Designing a minibinder for a bacterial HTH arsR-type domain-containing protein

The target is a bacterial HTH arsR-type domain-containing protein, shown with the sequence MRDSGSVRVEDLAELSEAECEMLEECKALANRTRLQILHWLKEPHANFAELEQDSAELGVCVGLIQRRAGTSASTISAHLAVLQRAGFLIATRRGQWTYYRRDEARIRHFTDRLHRVL

The starting binder is DYSRRFYYYLYRLFRYLIRNPDTSRRFLRALADIARDAVEEEGDEDAEYYYRIARDALAARLAA

The predicted pose of the binder on its target:
Amino acid sequence: MRDSGSVRVEDLAELSEAECEMLEECKALANRTRLQILHWLKEPHANFAELEQDSAELGVCVGLIQRRAGTSASTISAHLAVLQRAGFLIATRRGQWTYYRRDEARIRHFTDRLHRVL
Amino acid sequence: DYSRRFYYYLYRLFRYLIRNPDTSRRFLRALADIARDAVEEEGDEDAEYYYRIARDALAARLAA
Repeated sequence: MRDSGSVRVEDLAELSEAECEMLEECKALANRTRLQILHWLKEPHANFAELEQDSAELGVCVGLIQRRAGTSASTISAHLAVLQRAGFLIATRRGQWTYYRRDEARIRHFTDRLHRVL
Repeated sequence: DYSRRFYYYLYRLFRYLIRNPDTSRRFLRALADIARDAVEEEGDEDAEYYYRIARDALAARLAA
């Protein structure tokens, strides 16, 4: 990627789409609580005691995630937004409730890329 | 220990990107911000350890 006479341009250049995607993914995973949320959502029935059966296919509602994490609603909502922005979670709104589940294809895509580099 | 393995892989990815001469300075600065924020945030000892090392390496690379 060395571009002779373009050192200043590299400092000012916009990030590529791939670089932006990787930065969002790294940012989303660089937090213990967000990693715990991803882990809990891998087995929702095992990790959330009062998971509603009629909405379980949509995922876990924000209230249950908040109670499991033991932090404020605004903190959990911010974490979920970061994970969703990175593509790791799918949000589904039904009525006044928002449900989150893992996007397993996107998570696998990221881990496959990580495995090939490392 | 699920979290520990992820932190280790993230550390290896950061180190690879830091050592790659084609990685832009803007991208490296963004990685440094991510590492700094991870260190300042409450987390377990393993996360803090790996991100502190990454932060210091990124700072050294950007200073050169």

All structures and changes in binding here are predictions, not measurements.

How does S3K+Y9Q+A38G compare with the starting binder, the first reference? It is predicted to bind far more weakly. No reliable complex emerges. Binder Y9 rests on target L114 and L118, while S3 and A38 only graze the target. Losing the ring may matter, as may glycine's tendency to loosen helices, but the effects cannot be separated.

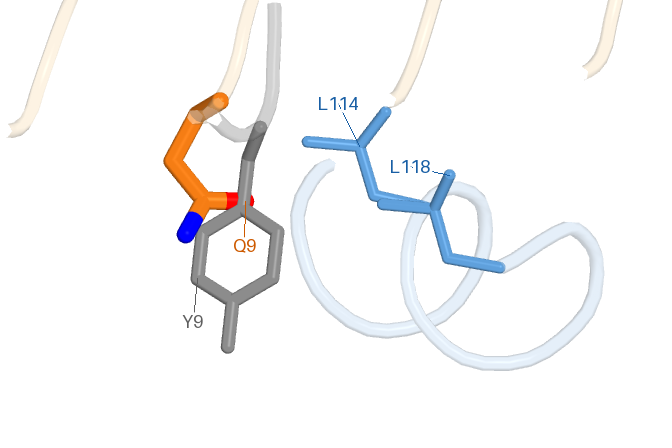
Y9Q near target L114 and L118, with the old side chain gray, the new one orange and target residues blue. Each close-up shows one of several predicted models, with close polar atoms joined by dashes; the text goes by what most predictions agree on, which may be fewer bonds.

Is binding increased, decreased or unchanged by A38E? Greatly decreased, in the prediction. Binder A38, in helix 2, just brushes target A30, and with glutamate the model finds no convincing pose. There may be no room here for a longer, charged side chain.

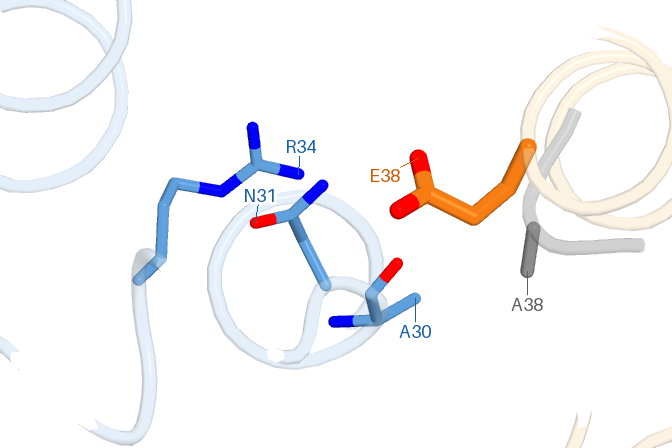
A38E overlaid on the earlier pose, with target A30, N31 and R34.

Does binding drop with L31V? Yes, it is predicted to drop sharply. Binder L31 lies against target L23, whereas the variant has no dependable placement. Valine is shorter and less suited to a helix, so it may support this hydrophobic contact poorly.

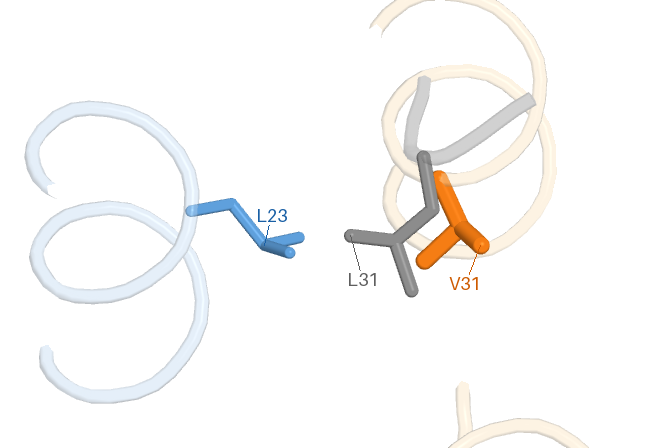
L31V beside target L23.

Does R12K+D22E+I34R help, hurt or make no difference? It is expected to hurt badly. The complex becomes uncertain. In the reference, binder R12 hydrogen-bonds to the backbone of target L118, loop residue D22 makes no lasting contact, and I34 sits against target L23, C26 and K27. A charge in that largely nonpolar spot is a plausible culprit, though it is not tested alone.

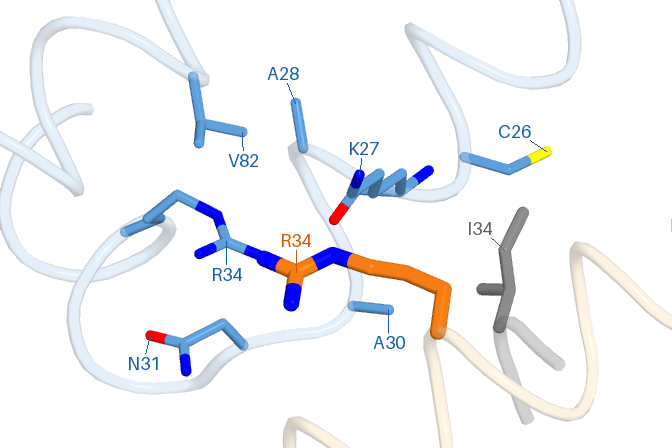
I34R overlaid on the earlier pose, with target C26, K27, A30 and their neighbors.

Is A30G worth synthesizing, going by its predicted binding? Yes, it is expected to bind better, and it becomes the reference. Binder A30 presses on target L23, which glycine hardly reaches, while binder L10 gains a contact with target A30. Removing the methyl group may let the binder settle differently against the target helix.

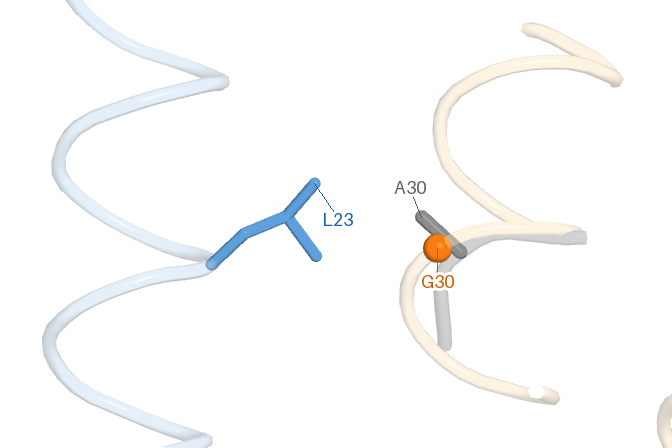
A30G beside target L23.

Is binding up, down or flat after L10E+R12H+L13F? Far down, by prediction. No trustworthy pose remains. In the reference, binder L10 nestles against target C26, L29 and A30, L13 meets target L114, and R12 holds target L118. Burying glutamate in place of L10 would likely be costly, although the other replacements could contribute.

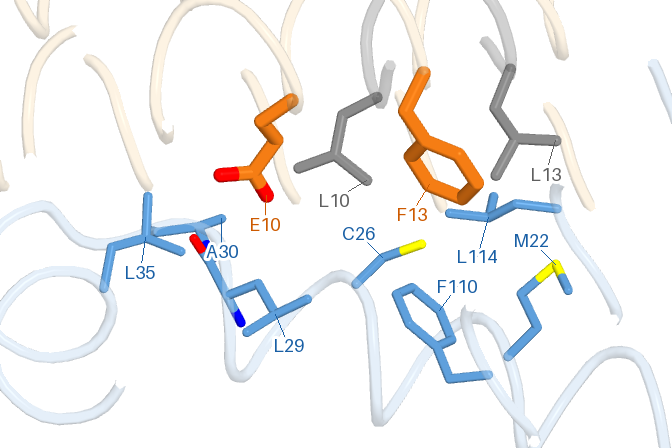
L13F and L10E among target residues including C26, L29, A30 and L114.

How does Y7F fare against the reference? It is predicted to outperform it, and is carried forward. Binder Y7 hydrogen-bonds to the backbone of target R32 and leans on R32 and L35. Phenylalanine gives up that bond but also reaches target A30 and N31, while binder E42 trades its bond to the R32 backbone for bonds to target N31 and T33. The hydroxyl may have been an awkward fit.

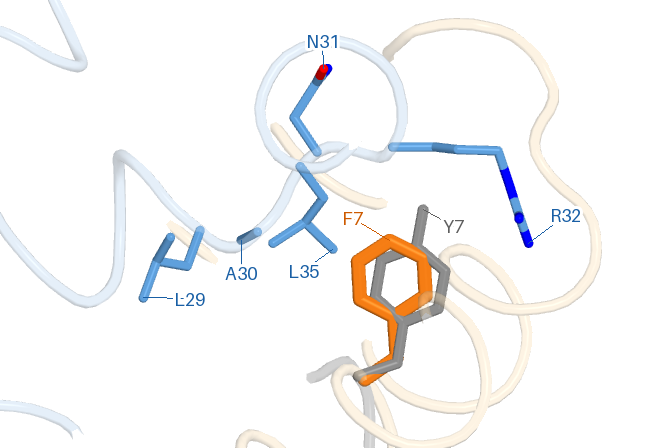
Y7F with target L29, A30, N31, R32 and L35.

What does L17Y do to binding? Predicted binding is essentially unchanged, so the reference stays. Binder L17 has no consistent target contact, and tyrosine only skims target M22. Elsewhere binder E42 rearranges its contacts and R12 loses its bond to target L118, with no evident net effect.

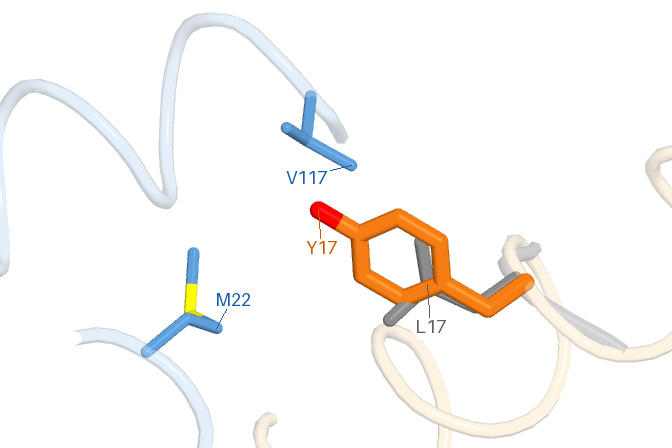
L17Y near target M22 and V117.

Does F7H weaken binding? No, it is modelled as holding steady, and F7 stays. Of phenylalanine's partners, histidine keeps only target L35, and binder D46 loses a salt bridge to target R32. These losses do not explain the tie, but both rings lack tyrosine's projecting hydroxyl, which may matter more than contact breadth.

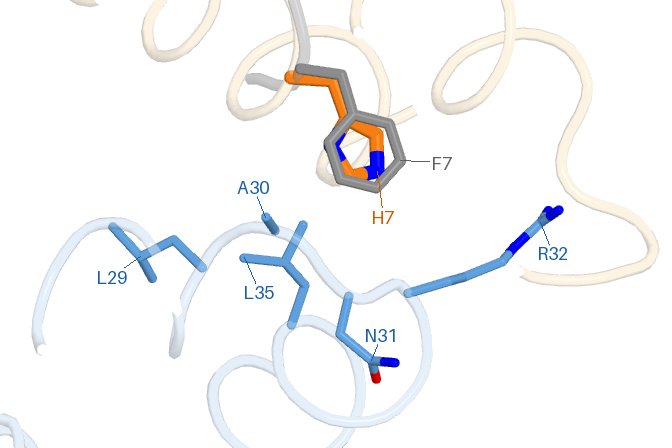
F7H with target L29, A30, N31, R32 and L35.

Is S3Y helpful, harmful or neutral? Harmful, according to the model. Binder S3 touches target R32, while tyrosine spreads across target A30, N31, R32 and L35. Those are also binder F7's partners, and F7 loses R32, so the rings may compete for one surface. Hydrogen bonds to target T33 and L118 also disappear.

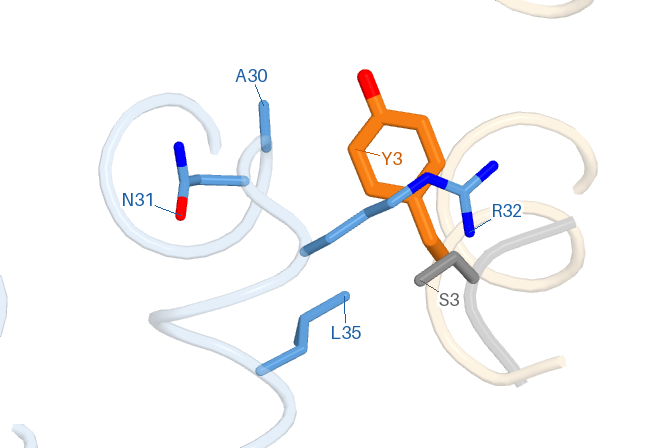
S3Y with target A30, N31, R32 and L35, the old binder overlaid on the new pose.

Would F6M+Y16E+F27Y be worth making, judged on its expected affinity? Yes, predicted binding improves, and all of these replacements enter the reference. Binder M6 keeps target L29 and L35 but drops L114, E16 gives up target V117, and Y27 keeps target L15, E19 and L23 but drops M22. Meanwhile binder L13 picks up M22 and V117. That repacking may help, but no single replacement can be credited.

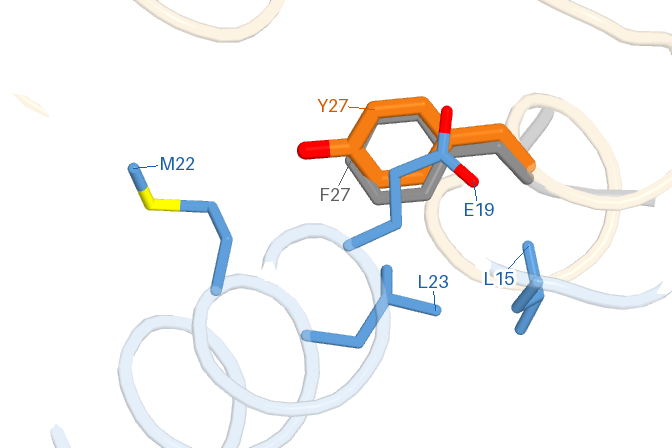
F27Y with target L15, E19, M22 and L23.

Which way does binding move after I34L? Steeply down, in the computation. Binder I34 spans target L23, C26 and K27, whereas leucine misses L23, and binder E41 loses its hydrogen bond to target N31. The side chains are equal in size, so isoleucine's branching close to the backbone seems to matter.

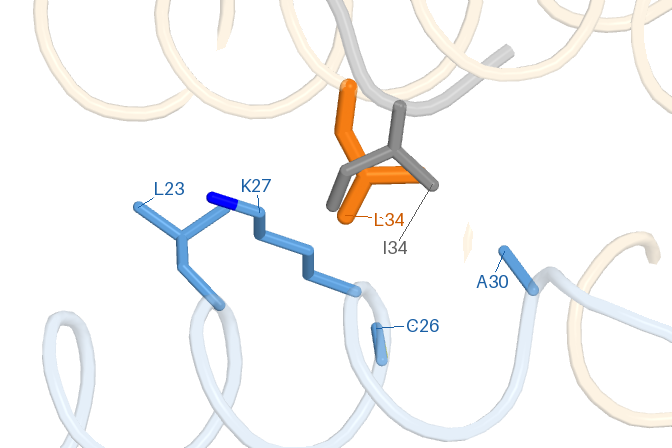
I34L with target L23, C26, K27 and A30.

How does Y9E+R12A+L31V measure up to the reference? It is expected to underperform it. Binder E9 merely grazes target L114, H115 and L118, where tyrosine rested on L118. A12 still meets L118, but V31 scarcely reaches target L23, and binder D1 loses its salt bridge to target R32. L31V is unfavorable alone in the starting binder, so it may contribute here.

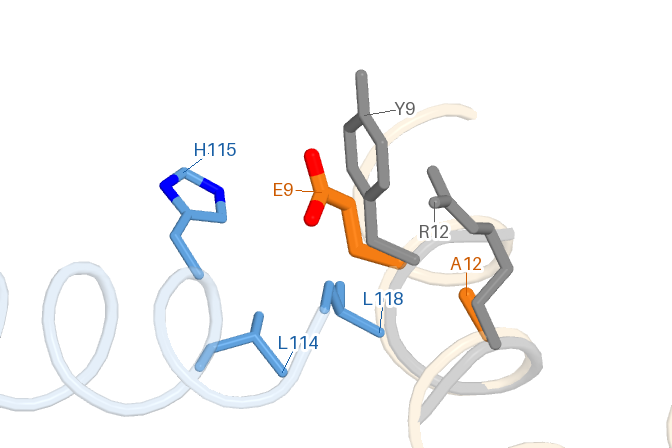
Y9E and R12A with target L114, H115 and L118.

Does S3P increase binding, decrease it or leave it alone? It is expected to leave it about the same, and S3 is retained. Proline keeps serine's contact with target R32 and adds L35, while binder M6 loses target L29. Proline is compact and often tolerated at a helix's start, which may explain why it fits better than tyrosine.

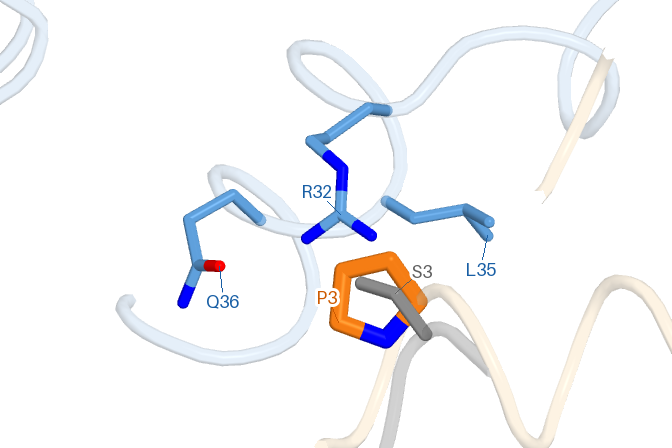
S3P with target R32, L35 and Q36.

Does binding fall with Y27D? Yes, the predicted fall is large. Binder Y27 covers target L15, E19 and L23, but with aspartate no clear pose is found. A short acid probably cannot cover the leucines and may be repelled by E19.

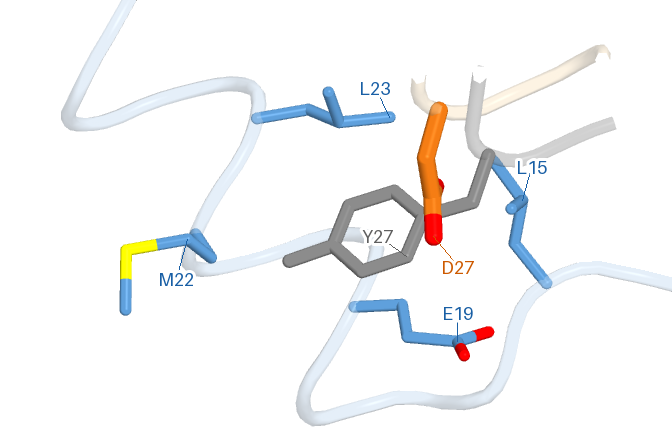
Y27D overlaid on the earlier pose, with target L15, E19, M22 and L23.

Is R4E a help, a hindrance or neutral? Neutral, in the prediction, so it is not kept. Neither residue at binder position 4 holds on to the target, which likely explains why reversing the charge matters little. Binder Y2 gains a contact with target H39 without apparent benefit.

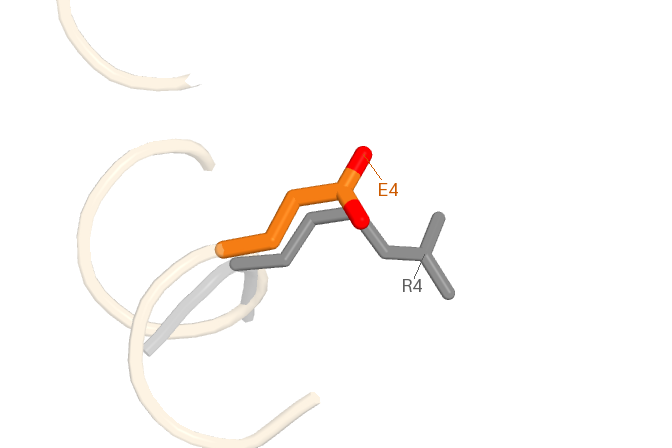
R4E, with no target residue close enough to be drawn.

Is E16Y worth synthesizing, given its modelled binding? Probably not, as computed binding looks unchanged, and E16 stays. Restoring binder Y16 restores its contact with target V117, yet that contact appears dispensable. This suggests the earlier gain from F6M+Y16E+F27Y owes more to M6, Y27 or both.

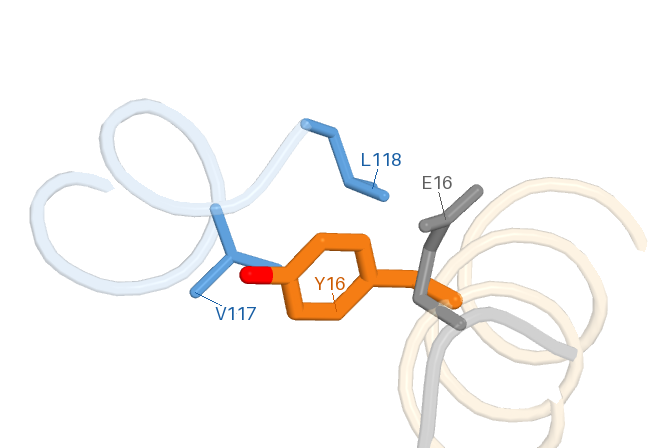
E16Y near target V117 and L118.

Up, down or flat: where does R12W+Y27Q+G30N leave binding? Far down, as modelled. The variant has no credible pose. In the reference, binder R12 lies on target L118, Y27 covers target L15, E19 and L23, and G30 sits just beside L23. Losing the ring and crowding the glycine site could both hurt, and tryptophan's role is unknown.

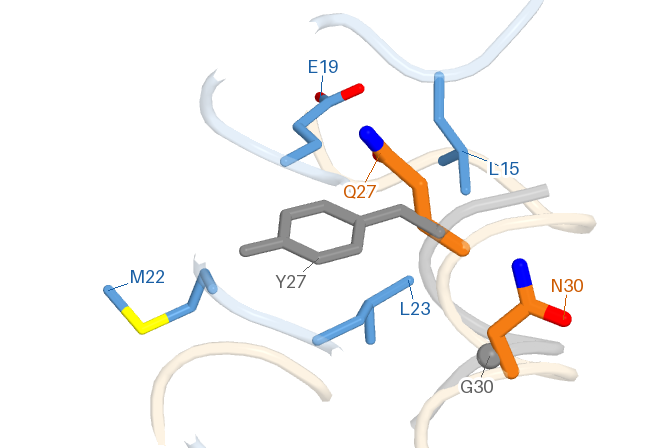
Y27Q and G30N overlaid on the earlier pose, with target L15, E19, M22 and L23.

How does L17Y compare with the reference now that it carries M6, E16 and Y27? It is predicted to underperform by a wide margin. Binder L17 makes no stable target contact, tyrosine only brushes target V117, and binder L13 loses target M22. These small shifts hardly explain so large a drop. Since L17Y was neutral earlier, its effect seems to depend on the surrounding residues.

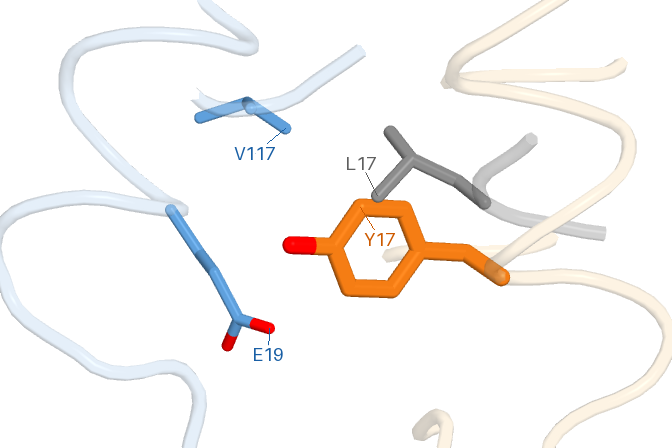
L17Y near target E19 and V117.

The best design carries F6M+Y7F+Y16E+F27Y+A30G and is predicted to bind far better than the starting binder, with a confidently modelled interface. Its sequence is DYSRRMFYYLYRLFRELIRNPDTSRRYLRGLADIARDAVEEEGDEDAEYYYRIARDALAARLAA

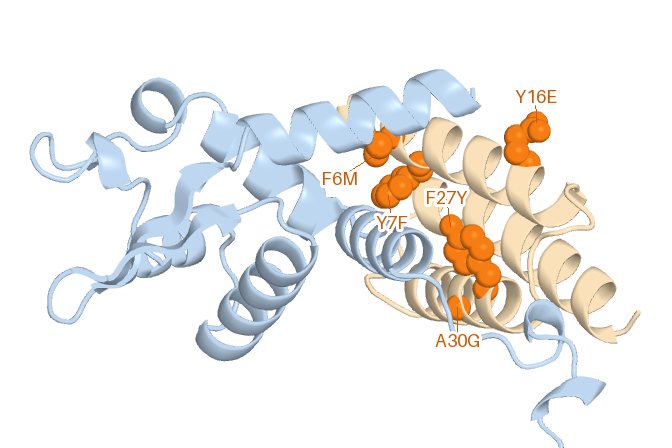
The final complex, with the target pale blue, the binder pale orange and side chains that differ from the start as orange spheres.

What does this target want from a binder? The predictions favor nonpolar packing from two helices. On binder helix 1, M6 and F7 cover target L29 to L35, with phenylalanine or histidine preferred to tyrosine at 7. Binder L10, L13 and F14 meet target M22, C26, L29, L114 and V117, while Y9 and R12 rest on target L118, although none of these is tested alone. On helix 2, the predictions favor an aromatic ring at 27, glycine at 30, leucine at 31 and isoleucine at 34, all clustered around target L23, plus a small alanine at 38. Acidic binder residues D1, E41, E42, D44 and D46 engage target N31, R32 and T33.

Binder positions 4 and 16 appear tolerant, and position 3 accepts a compact side chain. The predictions argue against acids at 27 or 38, tyrosine at 3 or, in the final design, at 17, and even the conservative replacements L31V and I34L.